Scientist: How does a helical binder grip a site full of small polar side chains and charges, which water already satisfies, with only scattered hydrophobic patches? That is the problem with this DUF1540 domain-containing protein from Clostridium.

The target sequence is MALGLMNVEKQNVQVSLANNNMTGLMCSVTSCAFNKENKCCNNSICVGGKLASQSSNTYCSSFQEAKFLVSLNENGKNSVYIECEAENCIHNKDGECSAENIIISSENINEYNDTMCGSFEVSIIK

The starting 64-residue minibinder is SLLANALQARVRKRARAARKKRGKDSEKFAELTLILNRAALAVEQGDVAEVFRLFEEFERKMAQ

Computed backbone of the complex, before any changes:
Amino acid sequence: MALGLMNVEKQNVQVSLANNNMTGLMCSVTSCAFNKENKCCNNSICVGGKLASQSSNTYCSSFQEAKFLVSLNENGKNSVYIECEAENCIHNKDGECSAENIIISSENINEYNDTMCGSFEVSIIK
Amino acid sequence: SLLANALQARVRKRARAARKKRGKDSEKFAELTLILNRAALAVEQGDVAEVFRLFEEFERKMAQ
């Protein structure tokens, strides 16, 4: 099964044109397993919040509690590929973030693992 | 390169699948993510054989 998928995938890769635009990311969610000195160790993340009307309605769906990290050999990255489900954000272009830089932070209330995109800006005109 | 960009898109497709495990099996989500981070590095290094070996590892772990 998996080997057959790999062969088809090689053929599709050769004819496919893909975008790999990266966005600058500062992340203050130090409870995340992938946070290293306010940077993210992942090559890509996803911002959730399809119906978001403000930053607090968004979240980082790549967040992982630090207790699940066994070892992390990678350095934090200055920029990452950002998929975004928040269709109401002015920076969302076809499910990708078009901002040059964004901030991911947490609400400091009663939930230490709460995340949000602090750069969300609601669009009045789509 | 076009090939590298396309391979990174395939890594991201798998990352979307792995995120579906986040609330259901957080340890599996973490392990799948680490495999994909290695695959993304292999793409940057131009090691295509290693990329597909890691994709195969990903598919095996996903099926468990």

Colleague: All structures and outcomes here are computed predictions, untested by experiment. Each mutant is built on the running best, initially the starting binder, and compared with it.

Scientist: What is the consequence of changing binder Arg22 to Trp and Phe52 to Tyr?

Colleague: Loop residue Arg22 hydrogen-bonds to the backbone of target Ser61, and Phe52 in helix 3 lies against target Glu9 and Lys10. Reduced binding is predicted. No reliable pose emerges, and neither substitution can be singled out.

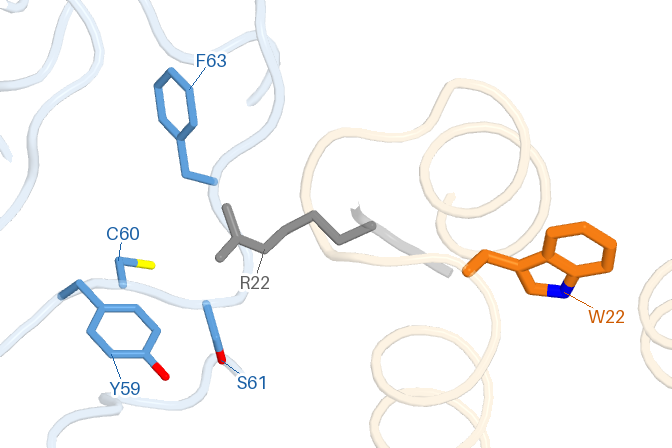
Arg22 to Trp, overlaid on the earlier pose near target Ser61 and Phe63, with the old side chain gray, the new orange and target residues blue. Throughout, dashed lines are the polar contacts of just the one model drawn; the description keeps to bonds found in a majority of the models.

Scientist: Does Asn37 to Arg, in helix 2, favour binding or disfavour it?

Colleague: Asn37 hydrogen-bonds to target Asn42. The prediction disfavours the substitution. Arginine's placement is uncertain, but it may be too long to preserve that bond.

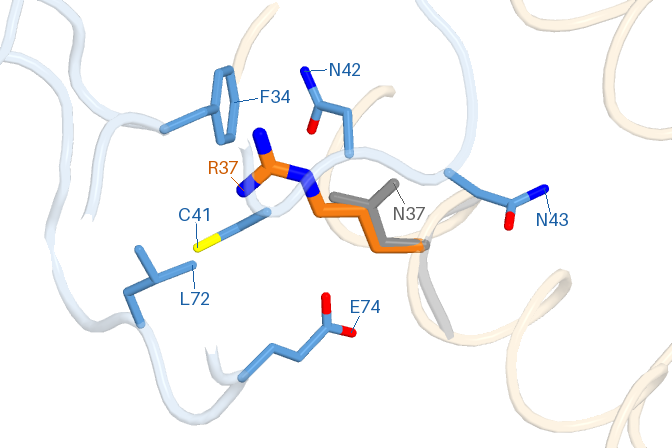
Asn37 to Arg, overlaid on the earlier pose near target Asn42 and Glu74.

Scientist: Does Phe55 to Leu, in helix 3, strengthen binding?

Colleague: Phe55 only grazes target Glu9. Predicted binding weakens, and the pose is unresolved. So slight a contact hardly explains it.

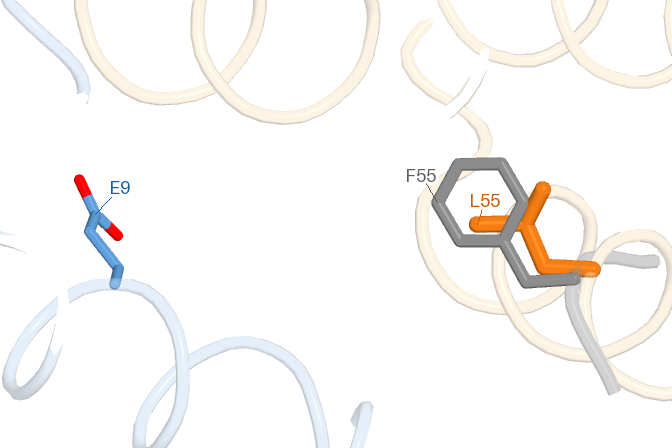
Phe55 to Leu beside target Glu9.

Scientist: What follows from pairing Arg22 to Met with Phe55 to Leu?

Colleague: The originals bond to target Ser61 and brush target Glu9, respectively. Modelled binding is reduced, with no dependable pose. Leu55 is unfavourable alone, so methionine's share is unclear.

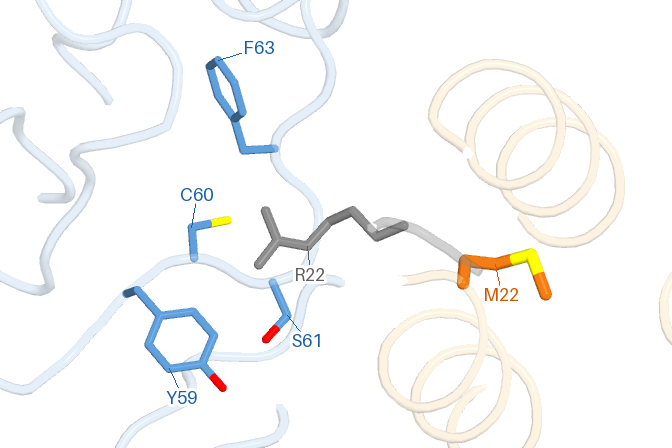
Arg22 to Met near target Ser61 and Phe63.

Scientist: Is Glu59 to Val, in helix 3, favourable or unfavourable?

Colleague: Glu59 has no lasting target contact. The substitution is predicted to be unfavourable. The pose is uncertain, and the contacts offer no explanation.

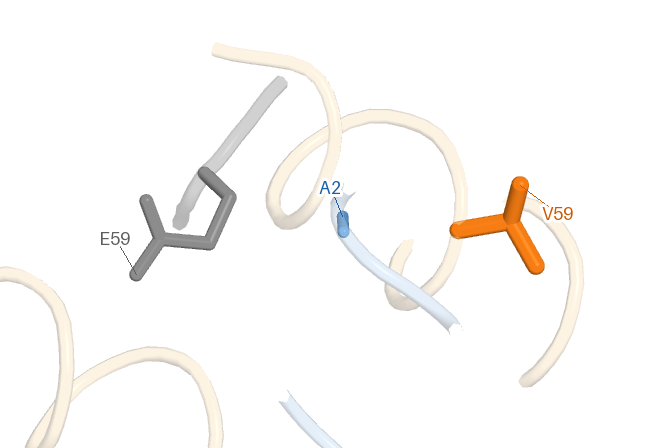
Glu59 to Val, overlaid on the earlier pose near target Ala2.

Scientist: Do Arg19 to Ser and Glu56 to Ile bring stronger binding?

Colleague: Arg19 in helix 1 rests against target Cys46 and Ser61 and forms a salt bridge with target Glu83. Glu56 in helix 3 skims target Leu3. Computed binding weakens, leaving the new contacts uncertain. Serine cannot form that bridge, which may contribute.

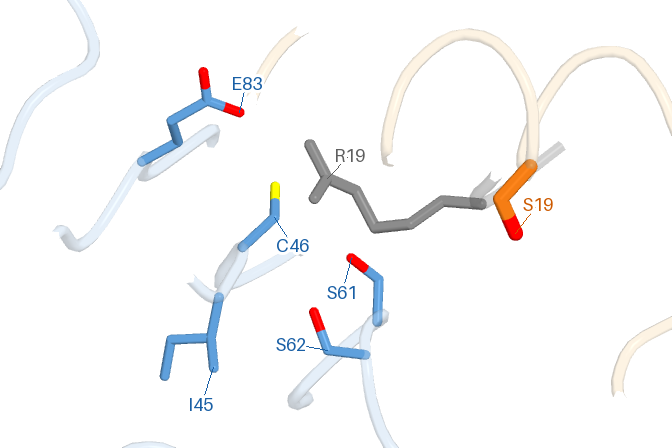
Arg19 to Ser, overlaid on the earlier pose near target Cys46, Ser61 and Glu83.

Scientist: Summarise the effect of Glu56 to Phe.

Colleague: This replaces the glutamate at the edge of target Leu3. Expected binding is reduced, without a clear pose. Perhaps this position prefers a water-friendly side chain.

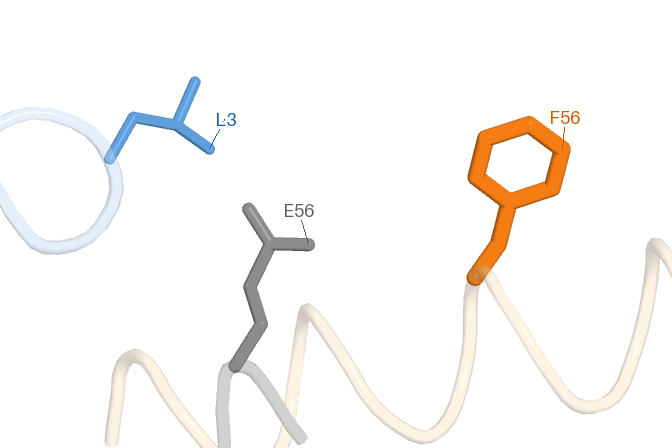
Glu56 to Phe, overlaid on the earlier pose near target Leu3.

Scientist: Does Phe29 to Lys, in helix 2, help or hinder?

Colleague: Phe29 lies against target Ser62 and Gln64. The substitution hinders predicted binding. Lysine's contacts are unresolved, but a flexible, charged chain may cover this surface less well than a flat ring.

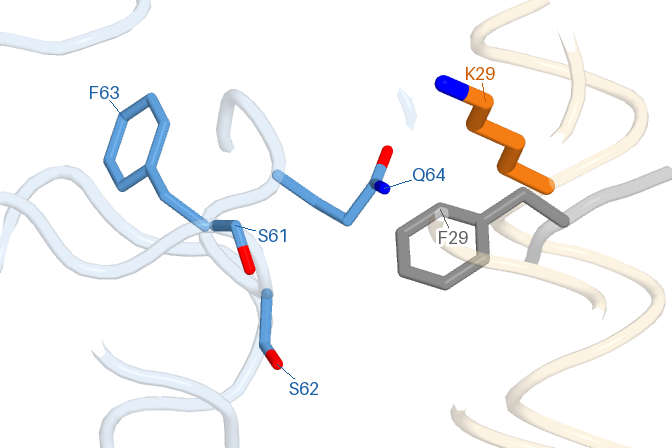
Phe29 to Lys near target Ser62 and Gln64.

Scientist: Do Arg19 to Phe and Leu34 to Lys improve on the running best?

Colleague: Arg19 pairs with target Glu83, while Leu34 in helix 2 lightly touches target Phe34. Modelled binding weakens, with no trustworthy pose. Losing the salt bridge or putting charge beside a ring could each be responsible.

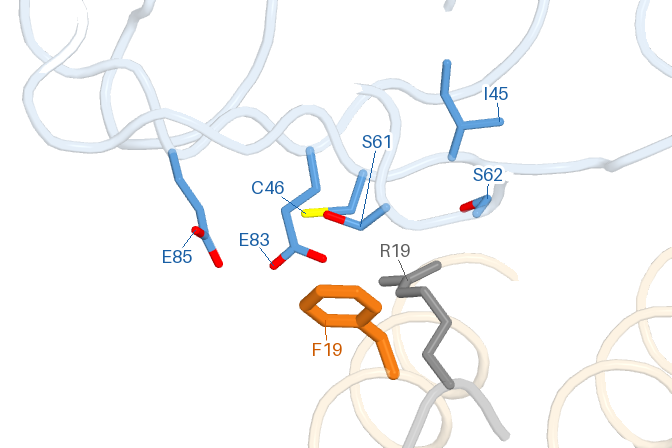
Arg19 to Phe near target Cys46, Ser61 and Glu83.

Scientist: What results from Arg10 to Glu with Phe29 to Lys?

Colleague: Arg10 in helix 1 meets target Glu9 and Val13, and Phe29 covers target Ser62 and Gln64. Reduced binding is predicted, and the geometry is uncertain. Glutamate might repel target Glu9, but Lys29 is already unfavourable alone.

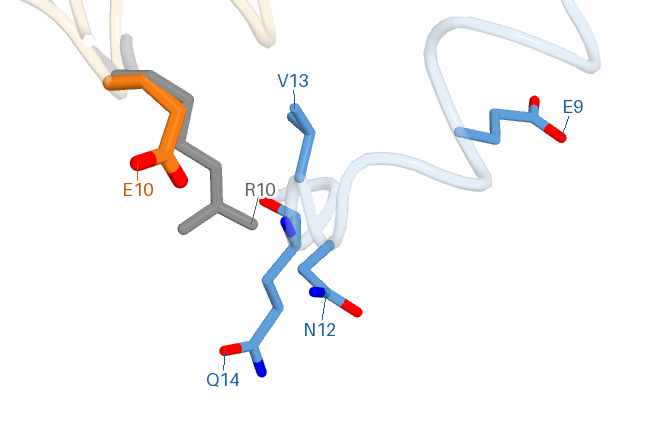
Arg10 to Glu near target Glu9 and Val13.

Scientist: Does Arg22 to Tyr alone favour binding?

Colleague: Arg22 holds the backbone of target Ser61. The prediction disfavours tyrosine. No pose is convincing, but a rigid ring probably cannot reproduce arginine's flexible reach to the backbone.

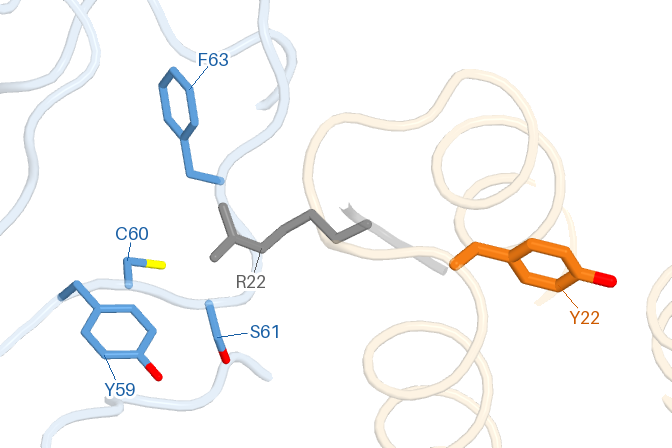
Arg22 to Tyr, overlaid on the earlier pose near target Ser61 and Phe63.

Scientist: Does Ala30 to Gly, in helix 2, bring stronger binding?

Colleague: Ala30 sits against target Gln64. Stronger binding is predicted, and this mutant replaces the starting binder as the running best. Gly30 grazes target Phe34, Gln64 and Leu69, and binder Ser26 gains a backbone hydrogen bond with target Gln64. Glycine usually costs helix stability, but removing the methyl may allow a closer approach.

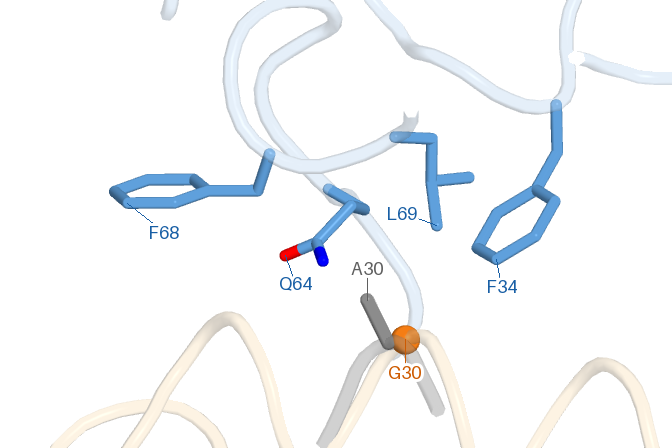
Ala30 to Gly near target Phe34, Gln64 and Leu69.

Scientist: What is the consequence of Leu41 to Asp, also in helix 2?

Colleague: Leu41 has no regular partner on the target. Modelled binding is enhanced, so Asp41 joins Gly30. It forms a salt bridge with target Lys77, which apparently outweighs the nearby negative charge of target Glu74 and binder Phe52's lost contact with target Lys10.

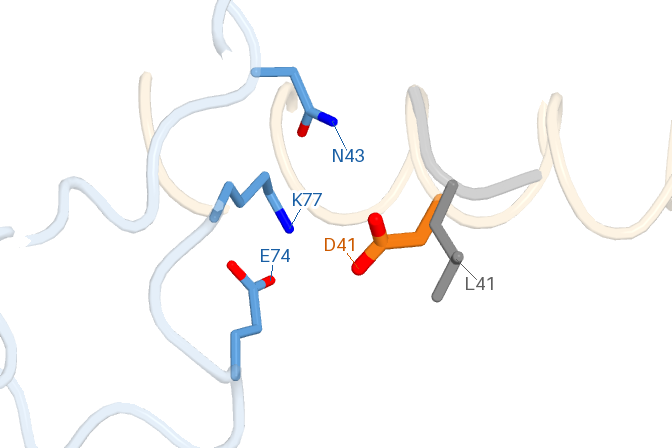
Leu41 to Asp near target Glu74 and Lys77.

Scientist: Are Ala15 to Arg and Arg16 to Gln, together in helix 1, favourable or unfavourable?

Colleague: Ala15 makes no consistent target contact, while Arg16 forms a salt bridge with target Glu83. The prediction favours the pair, and both carry forward. Arg15 hydrogen-bonds to target Asn43, and Gln16 to target Glu83. Binder Gln8 and Asn37 gain hydrogen bonds to target Asn43 and Glu74, respectively, while binder Asn5 and Ala40 lose some packing. The wider polar network probably helps, though neither substitution earns separate credit.

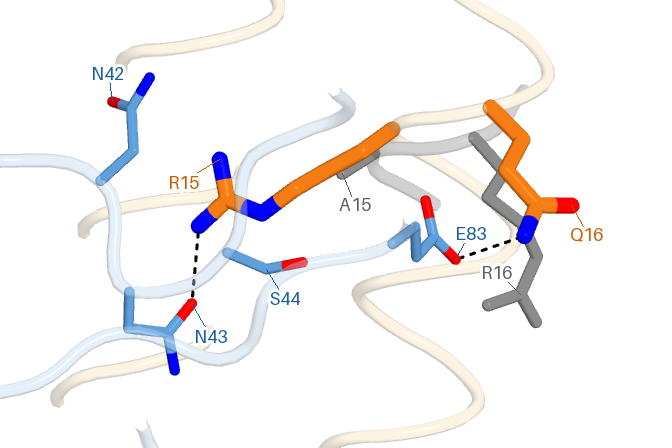
Ala15 to Arg and Arg16 to Gln near target Asn43 and Glu83.

Scientist: Does Asn5 to Phe, in helix 1, strengthen binding?

Colleague: Asn5 touches and hydrogen-bonds to target Asn20. Predicted binding weakens. The pose shifts, and the ring only skims target Ala18, Asn19 and Asn20. Extra packing by binder Arg22 and Phe29 seems not to repay the lost bond.

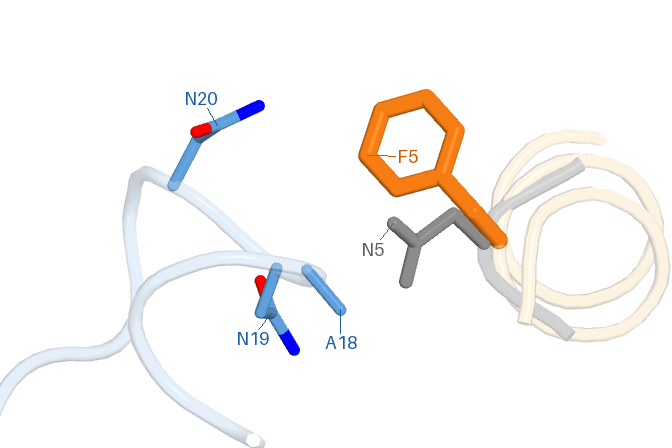
Asn5 to Phe near target Ala18, Asn19 and Asn20.

Scientist: Summarise the effect of Leu3 to Gln with Arg22 to Ala.

Colleague: Binder Leu3 in helix 1 rests on target Val13, and Arg22 now bonds to the backbone of target Phe63. Computed binding is greatly reduced. Neither replacement keeps a stable contact, and binder Arg19 loses target Cys46, Ser61 and Glu83, although binder Arg15 and Ala40 gain contacts. Releasing both ends of helix 1 may loosen it, but the two effects cannot be separated.

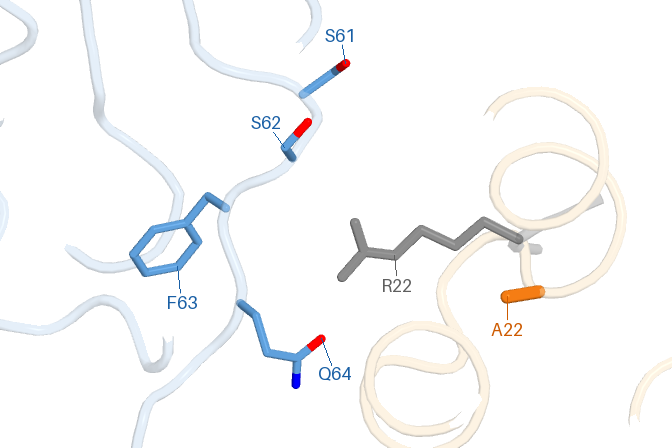
Arg22 to Ala near target Ser61 and Phe63.

Scientist: Does Asn5 to Arg favour binding or disfavour it?

Colleague: This again replaces the amide bonded to target Asn20. The prediction disfavours it. Arginine still touches that residue without the hydrogen bond, while binder Arg22 and Phe29 gain packing. As with phenylalanine, the missing bond is the likely cost.

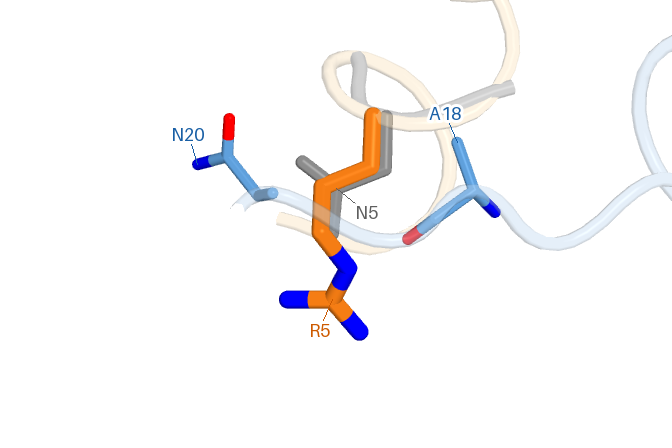
Asn5 to Arg near target Ala18 and Asn20.

Scientist: Which design is best overall?

Colleague: The one combining Ala30 to Gly, Leu41 to Asp, Ala15 to Arg and Arg16 to Gln. Its predicted binding is far better than the starting binder's, and its interface is confidently modelled.

Its sequence is SLLANALQARVRKRRQAARKKRGKDSEKFGELTLILNRAADAVEQGDVAEVFRLFEEFERKMAQ

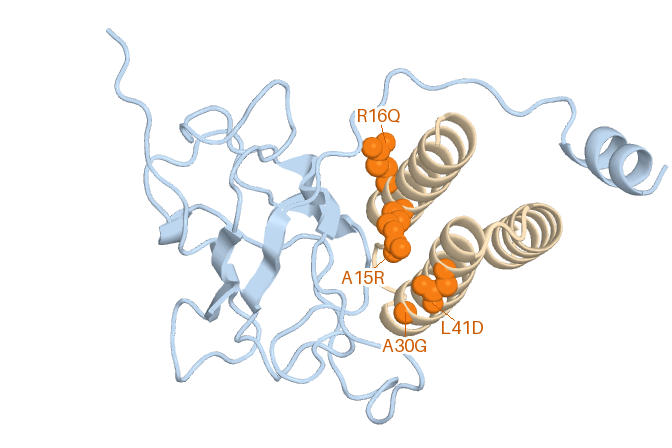
The final complex, with the target pale blue, the binder pale orange and side chains differing from the start as orange spheres.

Scientist: What does this target want from a binder?

Colleague: The predictions favour well-matched polar groups. Along binder helix 1, that means a short amide at 5 for target Asn20, Gln8 and Arg15 for target Asn43, and Gln16 and a positive Arg19 for target Glu83. In the loop, they favour arginine at 22 to reach the target backbone.

On binder helix 2, they favour a ring at 29, glycine at 30, an amide at 37 for target Asn42 and Glu74, and an acid at 41 for target Lys77. Hydrophobic contacts come from binder Leu3 on target Val13 and binder Leu34 among target Phe34, Leu69 and Leu72.

They argue against trading hydrogen bonds for bulk at binder positions 5, 22 and 37, or putting lysine at 29. They also disfavour leucine for binder Phe55 and hydrophobic replacements for binder Glu56 and Glu59, even though those residues make little or no contact with the target.